The target was a DUF6714 family protein from Burkholderia multivorans.

Target sequence: MKIDFSVFDNHFFPSGEPIGYGGGIEPRDVEDFFRRRRRFDVTLGDLNNVYEHDPSACLEFMLPRAFAFFLPAFMQISILDYEEADVISDTVVYRLCDMAKGRADDNLSAVLSSYTHEQLEVIPNFFGNEQNRMETLQSRFGF

Starting binder: DLFDILAVQFNSSPEKLKKEMEDFKKNEGGSAIDFFKKKAKEGKIKDMGHLALIGLLALALDN

Modelled complex:
């Protein structure tokens, strides 16, 4: 089943809003990498070959608005390259759970409130696309 | 806002859904997760993807 990513425009994250969280080297490298790419210019190949750190960890260094912006690209990567992107897929699930648990102020609410109703369907489609994703979610809170 | 999203899943209003959840917690001593698991069963929501969304939102309400 194909997920409809065309409900997300392919543009750059707004200039003047930060992407990377904090002042360390990895958040700065997140800023540099993602600042130069439109939403769906982010590819597994670039993450493996251009981004100098663990591609699965970059989501942890994104501020909530940037996370919401690039999340569809990571979900697309997870679906299209599922065998090579399984660590990224797991990290997306873990990050969503951490945001729900209040790791930062209203992060899950901020992420999901930025989406239209049509865009919100990316979440159920991501979890419904692969049984392992639902099993990971269930193991964290028994739903 | 979280209730805005949840209300769509249950064809309800945010205010009604919030009241039902608060009444459930008071009367039965459960969590938001407990309430929404029960409500999903009553609404016969079986799609795993939408159950995942409901679960994430309920987790957020409990934290």
């Amino acid at each position: 089943m194909k997920i409809d990513f065309s409900v997300f425009d392919n543009h750059f994250f707004p200039s003047g809003e930060p992407i990377g969280y904090g002042g360390g080297i990895e958040p700065r490298d997140v800023e540099d990498f993602f600042r130069r790419r439109r939403r769906f210019d982010v590819t597994l190949g670039d993450l493996n070959n251009v981004y100098e750190h663990d591609p699965s960890a970059c989501l942890e260094f994104m501020l909530p608005r940037a996370f919401a912006f690039f999340l569809p690209a990571f979900m697309q990567i997870s679906i299209l390259d599922y065998e090579e992107a399984d660590v990224i897929s797991d990290t997306v699930v873990y990050r969503l759970c951490d945001m729900a648990k209040g790791r930062a102020d209203d992060n899950l609410s901020a992420v999901l409130s930025s989406y239209t109703h049509e865009q919100l369907e990316v979440i159920p489609n991501f979890f419904g696309n692969e049984q392992n994703r639902m099993e990971t979610l269930q193991s964290r809170f028994g739903f | 806002d979280l209730f805005d999203i949840l209300a769509v899943q249950f064809n309800s209003s945010p205010e009604k859904l919030k009241k039902e959840m608060e009444d459930f917690k008071k009367n039965e001593g459960g969590s938001a997760i407990d309430f929404f698991k029960k409500k999903a069963k009553e609404g016969k929501i079986k799609d795993m993807g939408h159950l995942a969304l409901i679960g994430l939102l309920a987790l957020a309400l409990d934290n």

All structures were computed, and each change in binding reflects how a structure model rated that variant's interface, not a measurement.

Round 1 tested A52P, which was predicted to weaken binding greatly. A52, in the binder's fourth helix, had rested against target F127 and M134, and the variant could not be placed on the target with confidence. Proline lacks the backbone NH for a helical hydrogen bond, so it probably disturbed the helix carrying most of the interface.

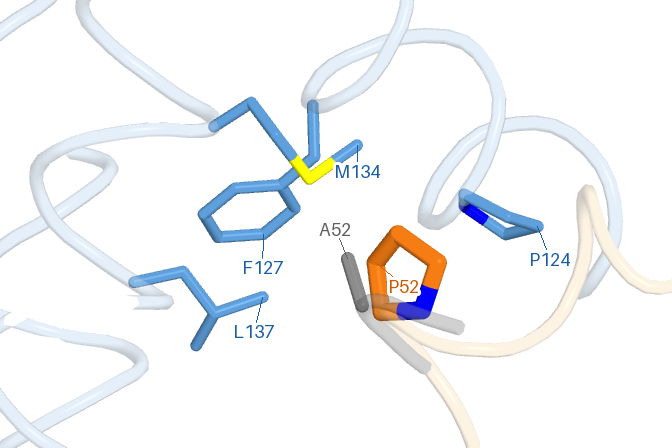
A52P beside target P124, F127, M134 and L137, with the old side chain gray, the new one orange and target residues blue. Dashes in these pictures mark polar contacts in a single prediction; only those that persist from model to model count as bonds in the text.

In round 2, L2H/G49I/A52W was strongly disfavored by the calculation. No reliable pose emerged. Binder L2 had lain against target S109, and G49 had just grazed target P124, F127 and G128. Adding bulk at both 49 and 52, one helical turn apart, may have crowded the area around target F127.

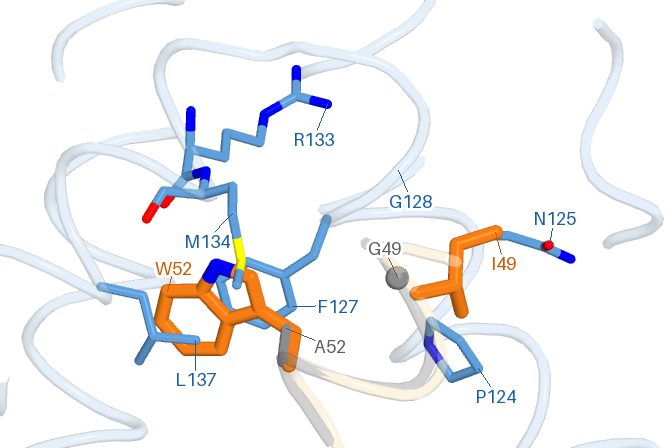
A52W/G49I laid onto the earlier design's pose, near target P124, F127, G128 and M134.

Round 3, D1P/G55K/A60V, was predicted to weaken binding. Each new side chain made contact: P1 with target S113, K55 with target F141, F143 and the G142 backbone, and V60 with target A100 and L108. However, binder A52 lost target M134, L53 lost target I123, and K37 no longer packed on target F143. The added bulk may have shifted the fourth helix.

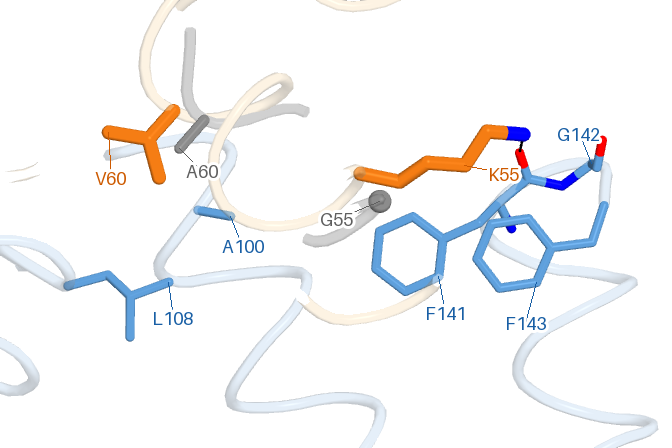
G55K/A60V with target A100, L108, F141, G142 and F143.

The calculation heavily disfavored V8L/K37E/A60E in round 4, leaving the binding mode uncertain. Binder K37, in the third helix, had hydrogen-bonded to the backbone of target G142, and A60 had sat against target A100. Glutamate cannot donate that bond and is costly to bury against a nonpolar surface, so either new charge could have been responsible.

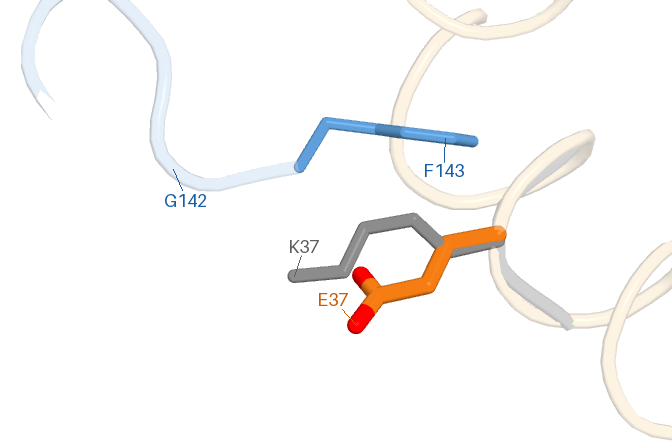
K37E laid onto the earlier design's pose, beside target G142 and F143.

M48L alone, in round 5, was predicted to weaken binding sharply. Binder M48 had packed against target M134 from the fourth helix, and with leucine no dependable pose was found. That single contact does not explain so large an effect from a conservative mutation.

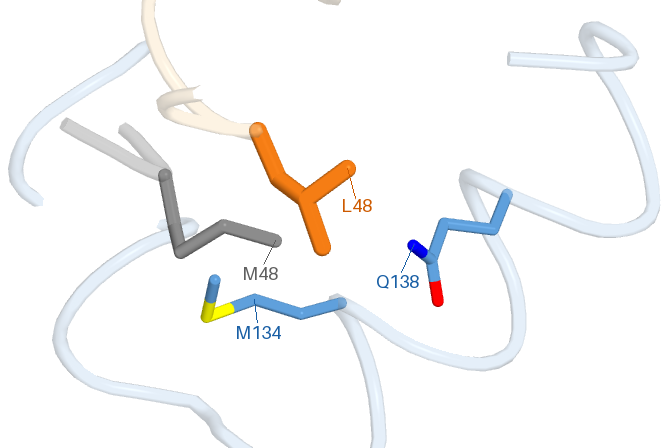
M48L near target M134 and Q138.

Round 6 introduced H50W, which was predicted to strengthen binding. The histidine had hydrogen-bonded to target E121 and touched P124. Tryptophan gave up the bond but stayed on the proline, whose ring is a good partner for a broad aromatic face. Nearby, binder L53 gained target F127 and L56 gained target L108 as a few other contacts lapsed, suggesting that the helix had resettled. This became the best design so far.

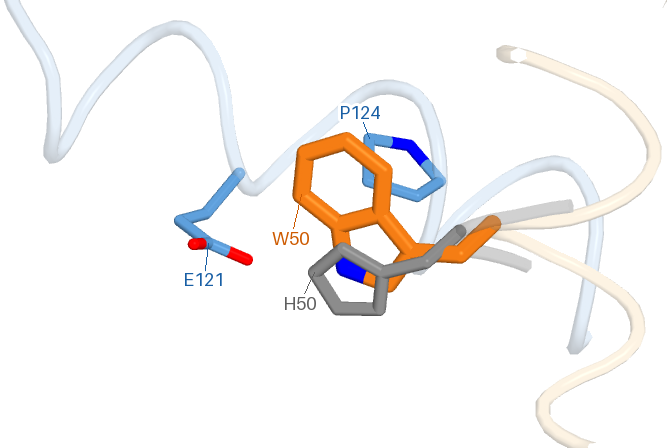
H50W beside target E121 and P124.

With K37I/L59N/N63M, round 7 was predicted to weaken binding severely. The model could not settle on a complex. Binder K37 lost the amine that had bonded to target G142, while L59, which had covered target A100, K101 and F141, became smaller and polar. Either could have mattered, as could replacing the terminal N63 beside target K101.

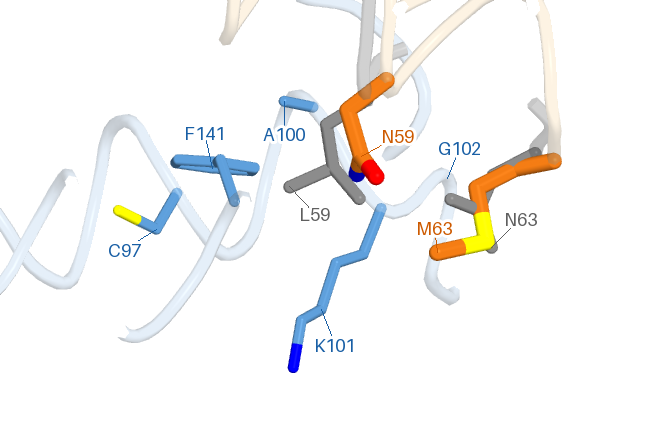
L59N/N63M near target C97, A100, K101 and F141.

V8W/L57I was favored by the calculation in round 8. V8, in the binder's first helix, had made no lasting contact, whereas tryptophan reached target H117, L120 and E121 and hydrogen-bonded to H117. I57 packed against target L112, which leucine had only brushed, and binder W50 gained a hydrogen bond to target E121. The new patch under W8 looked like the larger contribution, though the mutations were not separated. Both were carried forward.

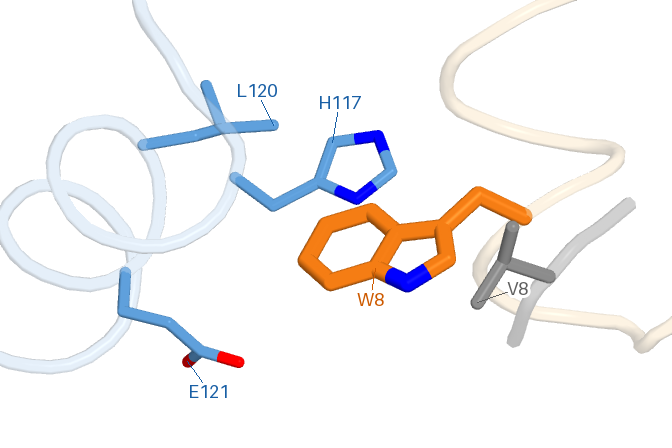
V8W against target H117, L120 and E121.

Round 9 tried D1S/L56M/A60L, and the predicted binding weakened considerably. Binder L56 had been nestled among target L96, C97, A100, L108, F127 and F141. Methionine picked up target L112 but let go of the first three. L60 left target A100 for D105, L108 and S109, and S1 lost the backbone hydrogen bond to target S113. The end of the fourth helix appeared to have slid away from target A100.

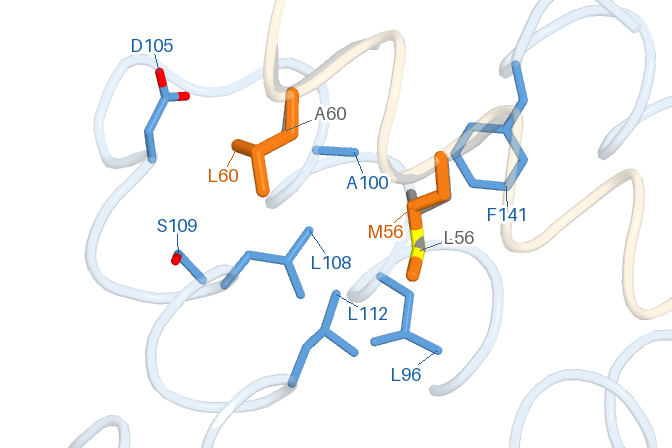
L56M/A60L with target L96, A100, D105, L108, L112 and F141.

In round 10, the calculation disfavored A52F/G55L. F52 extended from target F127 to V93, L137 and F141, and L55 pressed on target F141 and F143, which glycine had scarcely reached. Meanwhile binder L53 lost target F127, I54 lost target F143, and M48 lost target Q138. The two larger side chains may have competed for space around target F141.

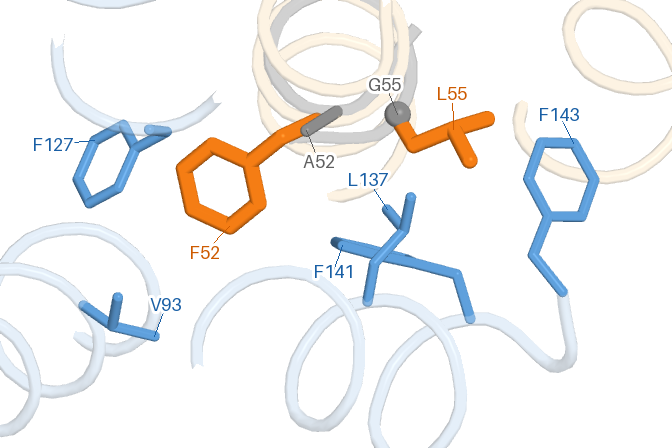
A52F/G55L among target V93, F127, L137, F141 and F143.

K37F/W50V, in round 11, was predicted to weaken binding markedly. There was no trustworthy pose to inspect. Neither new side chain could form its predecessor's hydrogen bond, from binder K37 to target G142 or from W50 to target E121. Valine also offered far less surface to target P124, plausibly undoing the gain of round 6.

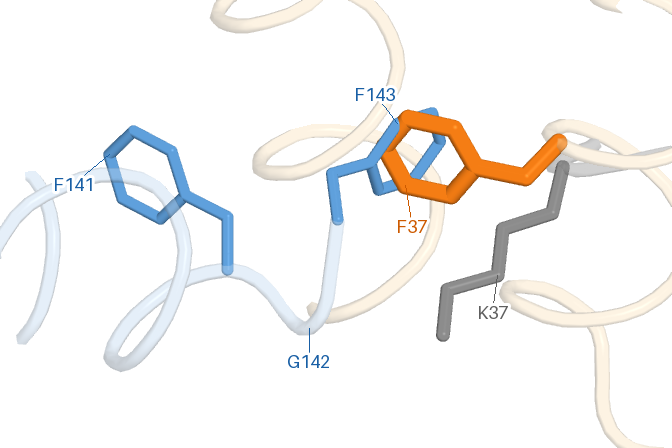
K37F laid onto the earlier design's pose, near target F141, G142 and F143.

Round 12 combined G49S/L53F/A60L and was strongly disfavored by the calculation. S49 pressed against target P124 and F127, F53 exchanged target L120 for I123, and L60 added target L108. Binder L56 lost target A100 and L108, and W50 lost its hydrogen bond to target E121. As in round 9, leucine at 60 coincided with poorer seating of residue 56, so it may have propped the helix away.

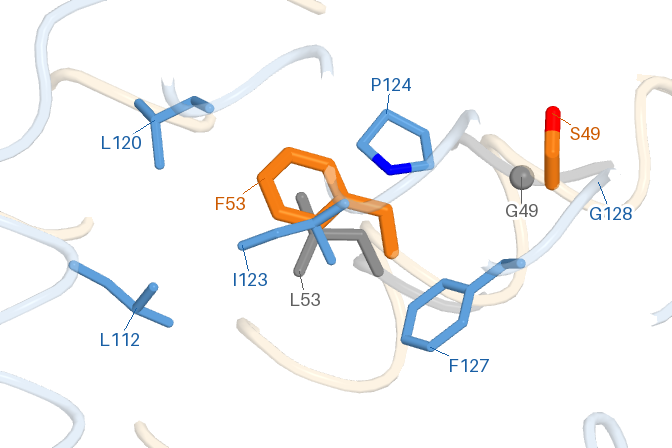
L53F/G49S near target L120, I123, P124, F127 and G128.

For L59R in round 13, predicted binding was essentially unchanged. Arginine kept target A100 and traded K101 for F141, while binder N63 gained a hydrogen bond to the target A100 backbone. Its long aliphatic stem presumably stood in for leucine. The best design so far remained that of round 8.

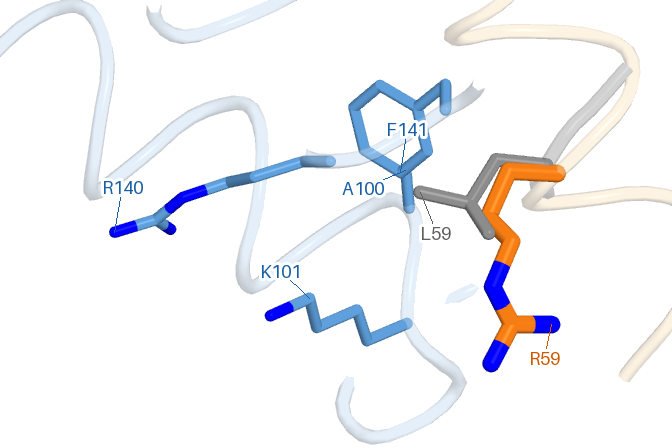
L59R beside target A100, K101, R140 and F141.

The calculation favored D1S/G43S/L53F in round 14. Binder L53 had contacted target L120, P124 and F127. Phenylalanine spanned target L112, I123, P124 and F127, plausibly filling this hydrophobic stretch better. S1 kept the backbone hydrogen bond to target S113, and S43 stayed off the interface, making F53 the likeliest contributor. It also pointed toward G49S or A60L as the trouble in round 12. All three mutations were kept, although binder W50 no longer hydrogen-bonded to target E121.

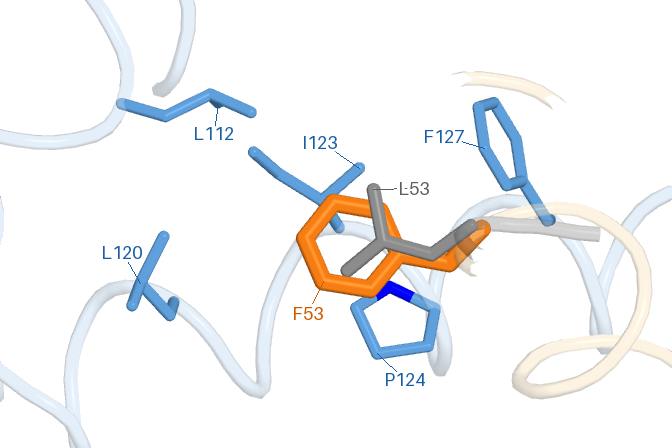
L53F among target L112, L120, I123, P124 and F127.

Round 15, A52P/I57D, was predicted to weaken binding drastically. As in round 1, proline at 52 came with no credible pose. Aspartate also put a charge where binder I57 had met target L112, a probable second liability.

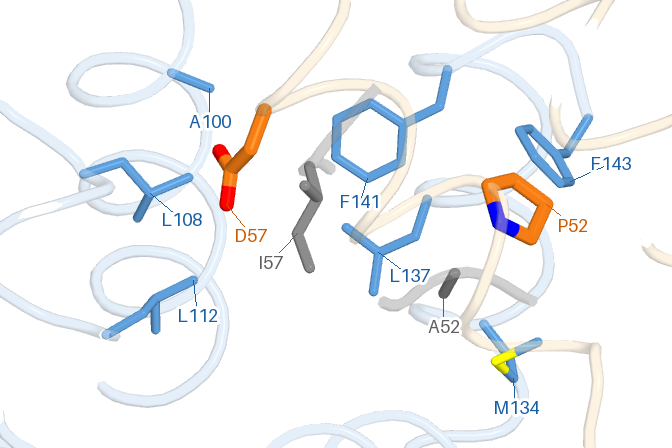
A52P/I57D laid onto the earlier design's pose, near target L108, L112, M134 and L137.

Q9I/A52F/L59R was predicted to strengthen binding in round 16. Where binder A52 had touched only target F127, phenylalanine reached C97, F127, M134, L137, Q138 and F143. I9 made no persistent contact, and R59 repeated the contacts that had made little difference in round 13. Filling the largely hydrophobic pocket at 52 was therefore the probable gain. Unlike in round 10, binder G55 was retained, perhaps leaving the ring room to settle. This became the best design so far.

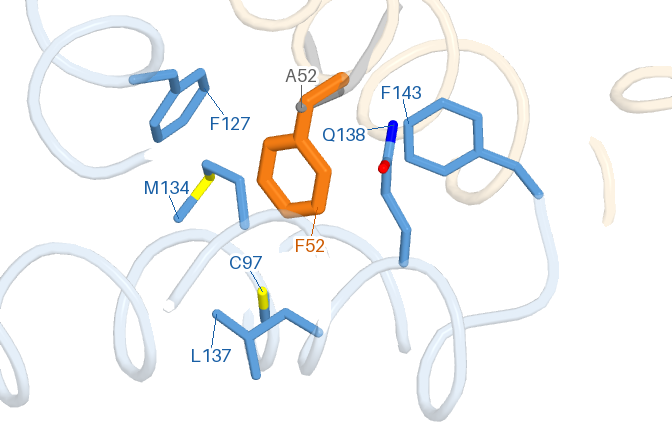
A52F among target C97, F127, M134, L137, Q138 and F143.

In round 17, F52L left predicted binding about the same. Leucine lost target C97 and F143 but held F127, M134, L137 and Q138, suggesting that the pocket needed hydrophobic bulk more than aromaticity. F52 was retained.

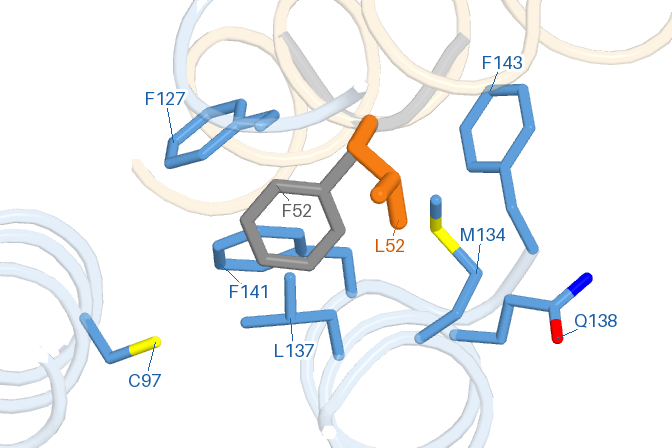
F52L with target C97, F127, M134, L137, Q138 and F143.

The calculation was indifferent to M48H in round 18. By then binder M48 only skimmed target Q138, and histidine touched target Q131 instead. With binder F52 now covering target M134, position 48 may have mattered less than in round 5, although the substitutions also differed. M48 stayed.

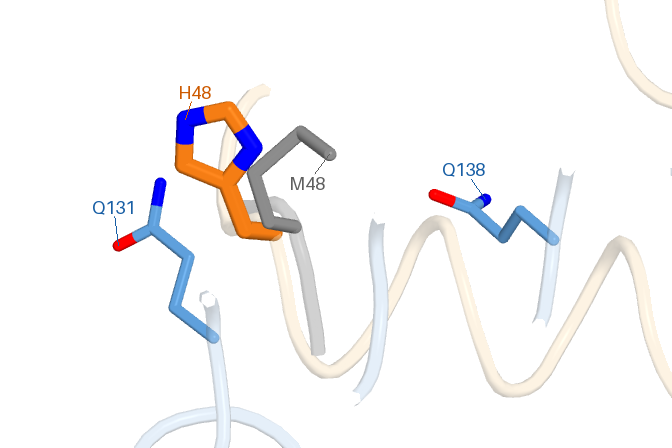
M48H near target Q131 and Q138.

The best design overall came from round 16 and carried D1S/V8W/Q9I/G43S/H50W/A52F/L53F/L57I/L59R. It had a confidently modelled interface and was predicted to bind far more strongly than the starting binder.

Final binder: SLFDILAWIFNSSPEKLKKEMEDFKKNEGGSAIDFFKKKAKESKIKDMGWLFFIGLIARALDN

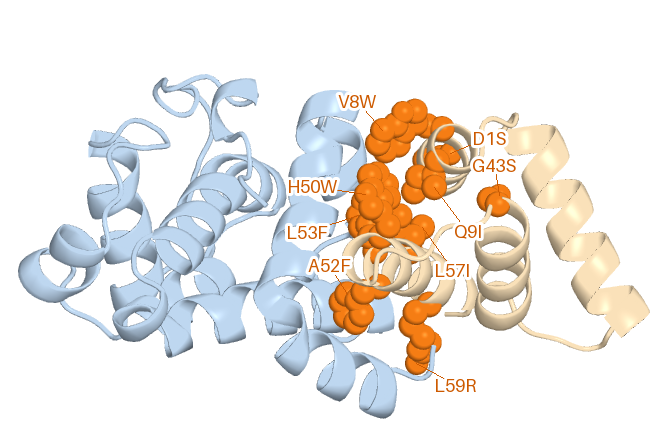
The final complex, with the target pale blue, the binder pale orange and side chains that differ from the start as orange spheres.

For this target, the predictions favored a binder whose fourth helix laid large hydrophobic side chains along the surface around target F127. Binder position 50 suited tryptophan over target P124, and 52 suited phenylalanine or leucine toward target M134 and L137. The favored designs also placed phenylalanine at 53 between target L112 and F127, leucine at 56 against target L96, C97 and A100, and isoleucine at 57 on target L112. The first helix added a second patch, with binder I5 on target L112 and L120, and W8 on target H117, L120 and E121. Position 59 accepted leucine or arginine, both able to lay a nonpolar stretch on target A100.

The predictions disfavored proline at binder position 52 and, in the starting design, leucine at 48. Every variant that enlarged binder G49, G55 or A60 was also disfavored, as was every one that replaced K37, although K37 was not among the final contacts. Those mutations always came with others, so keeping the four residues was a precaution rather than a demonstrated need. Acidic side chains at 57 and 60 carried the same doubt. Overall, the calculation appeared to favor bulk where the target had room for it, and small residues where the helix ran close to the surface.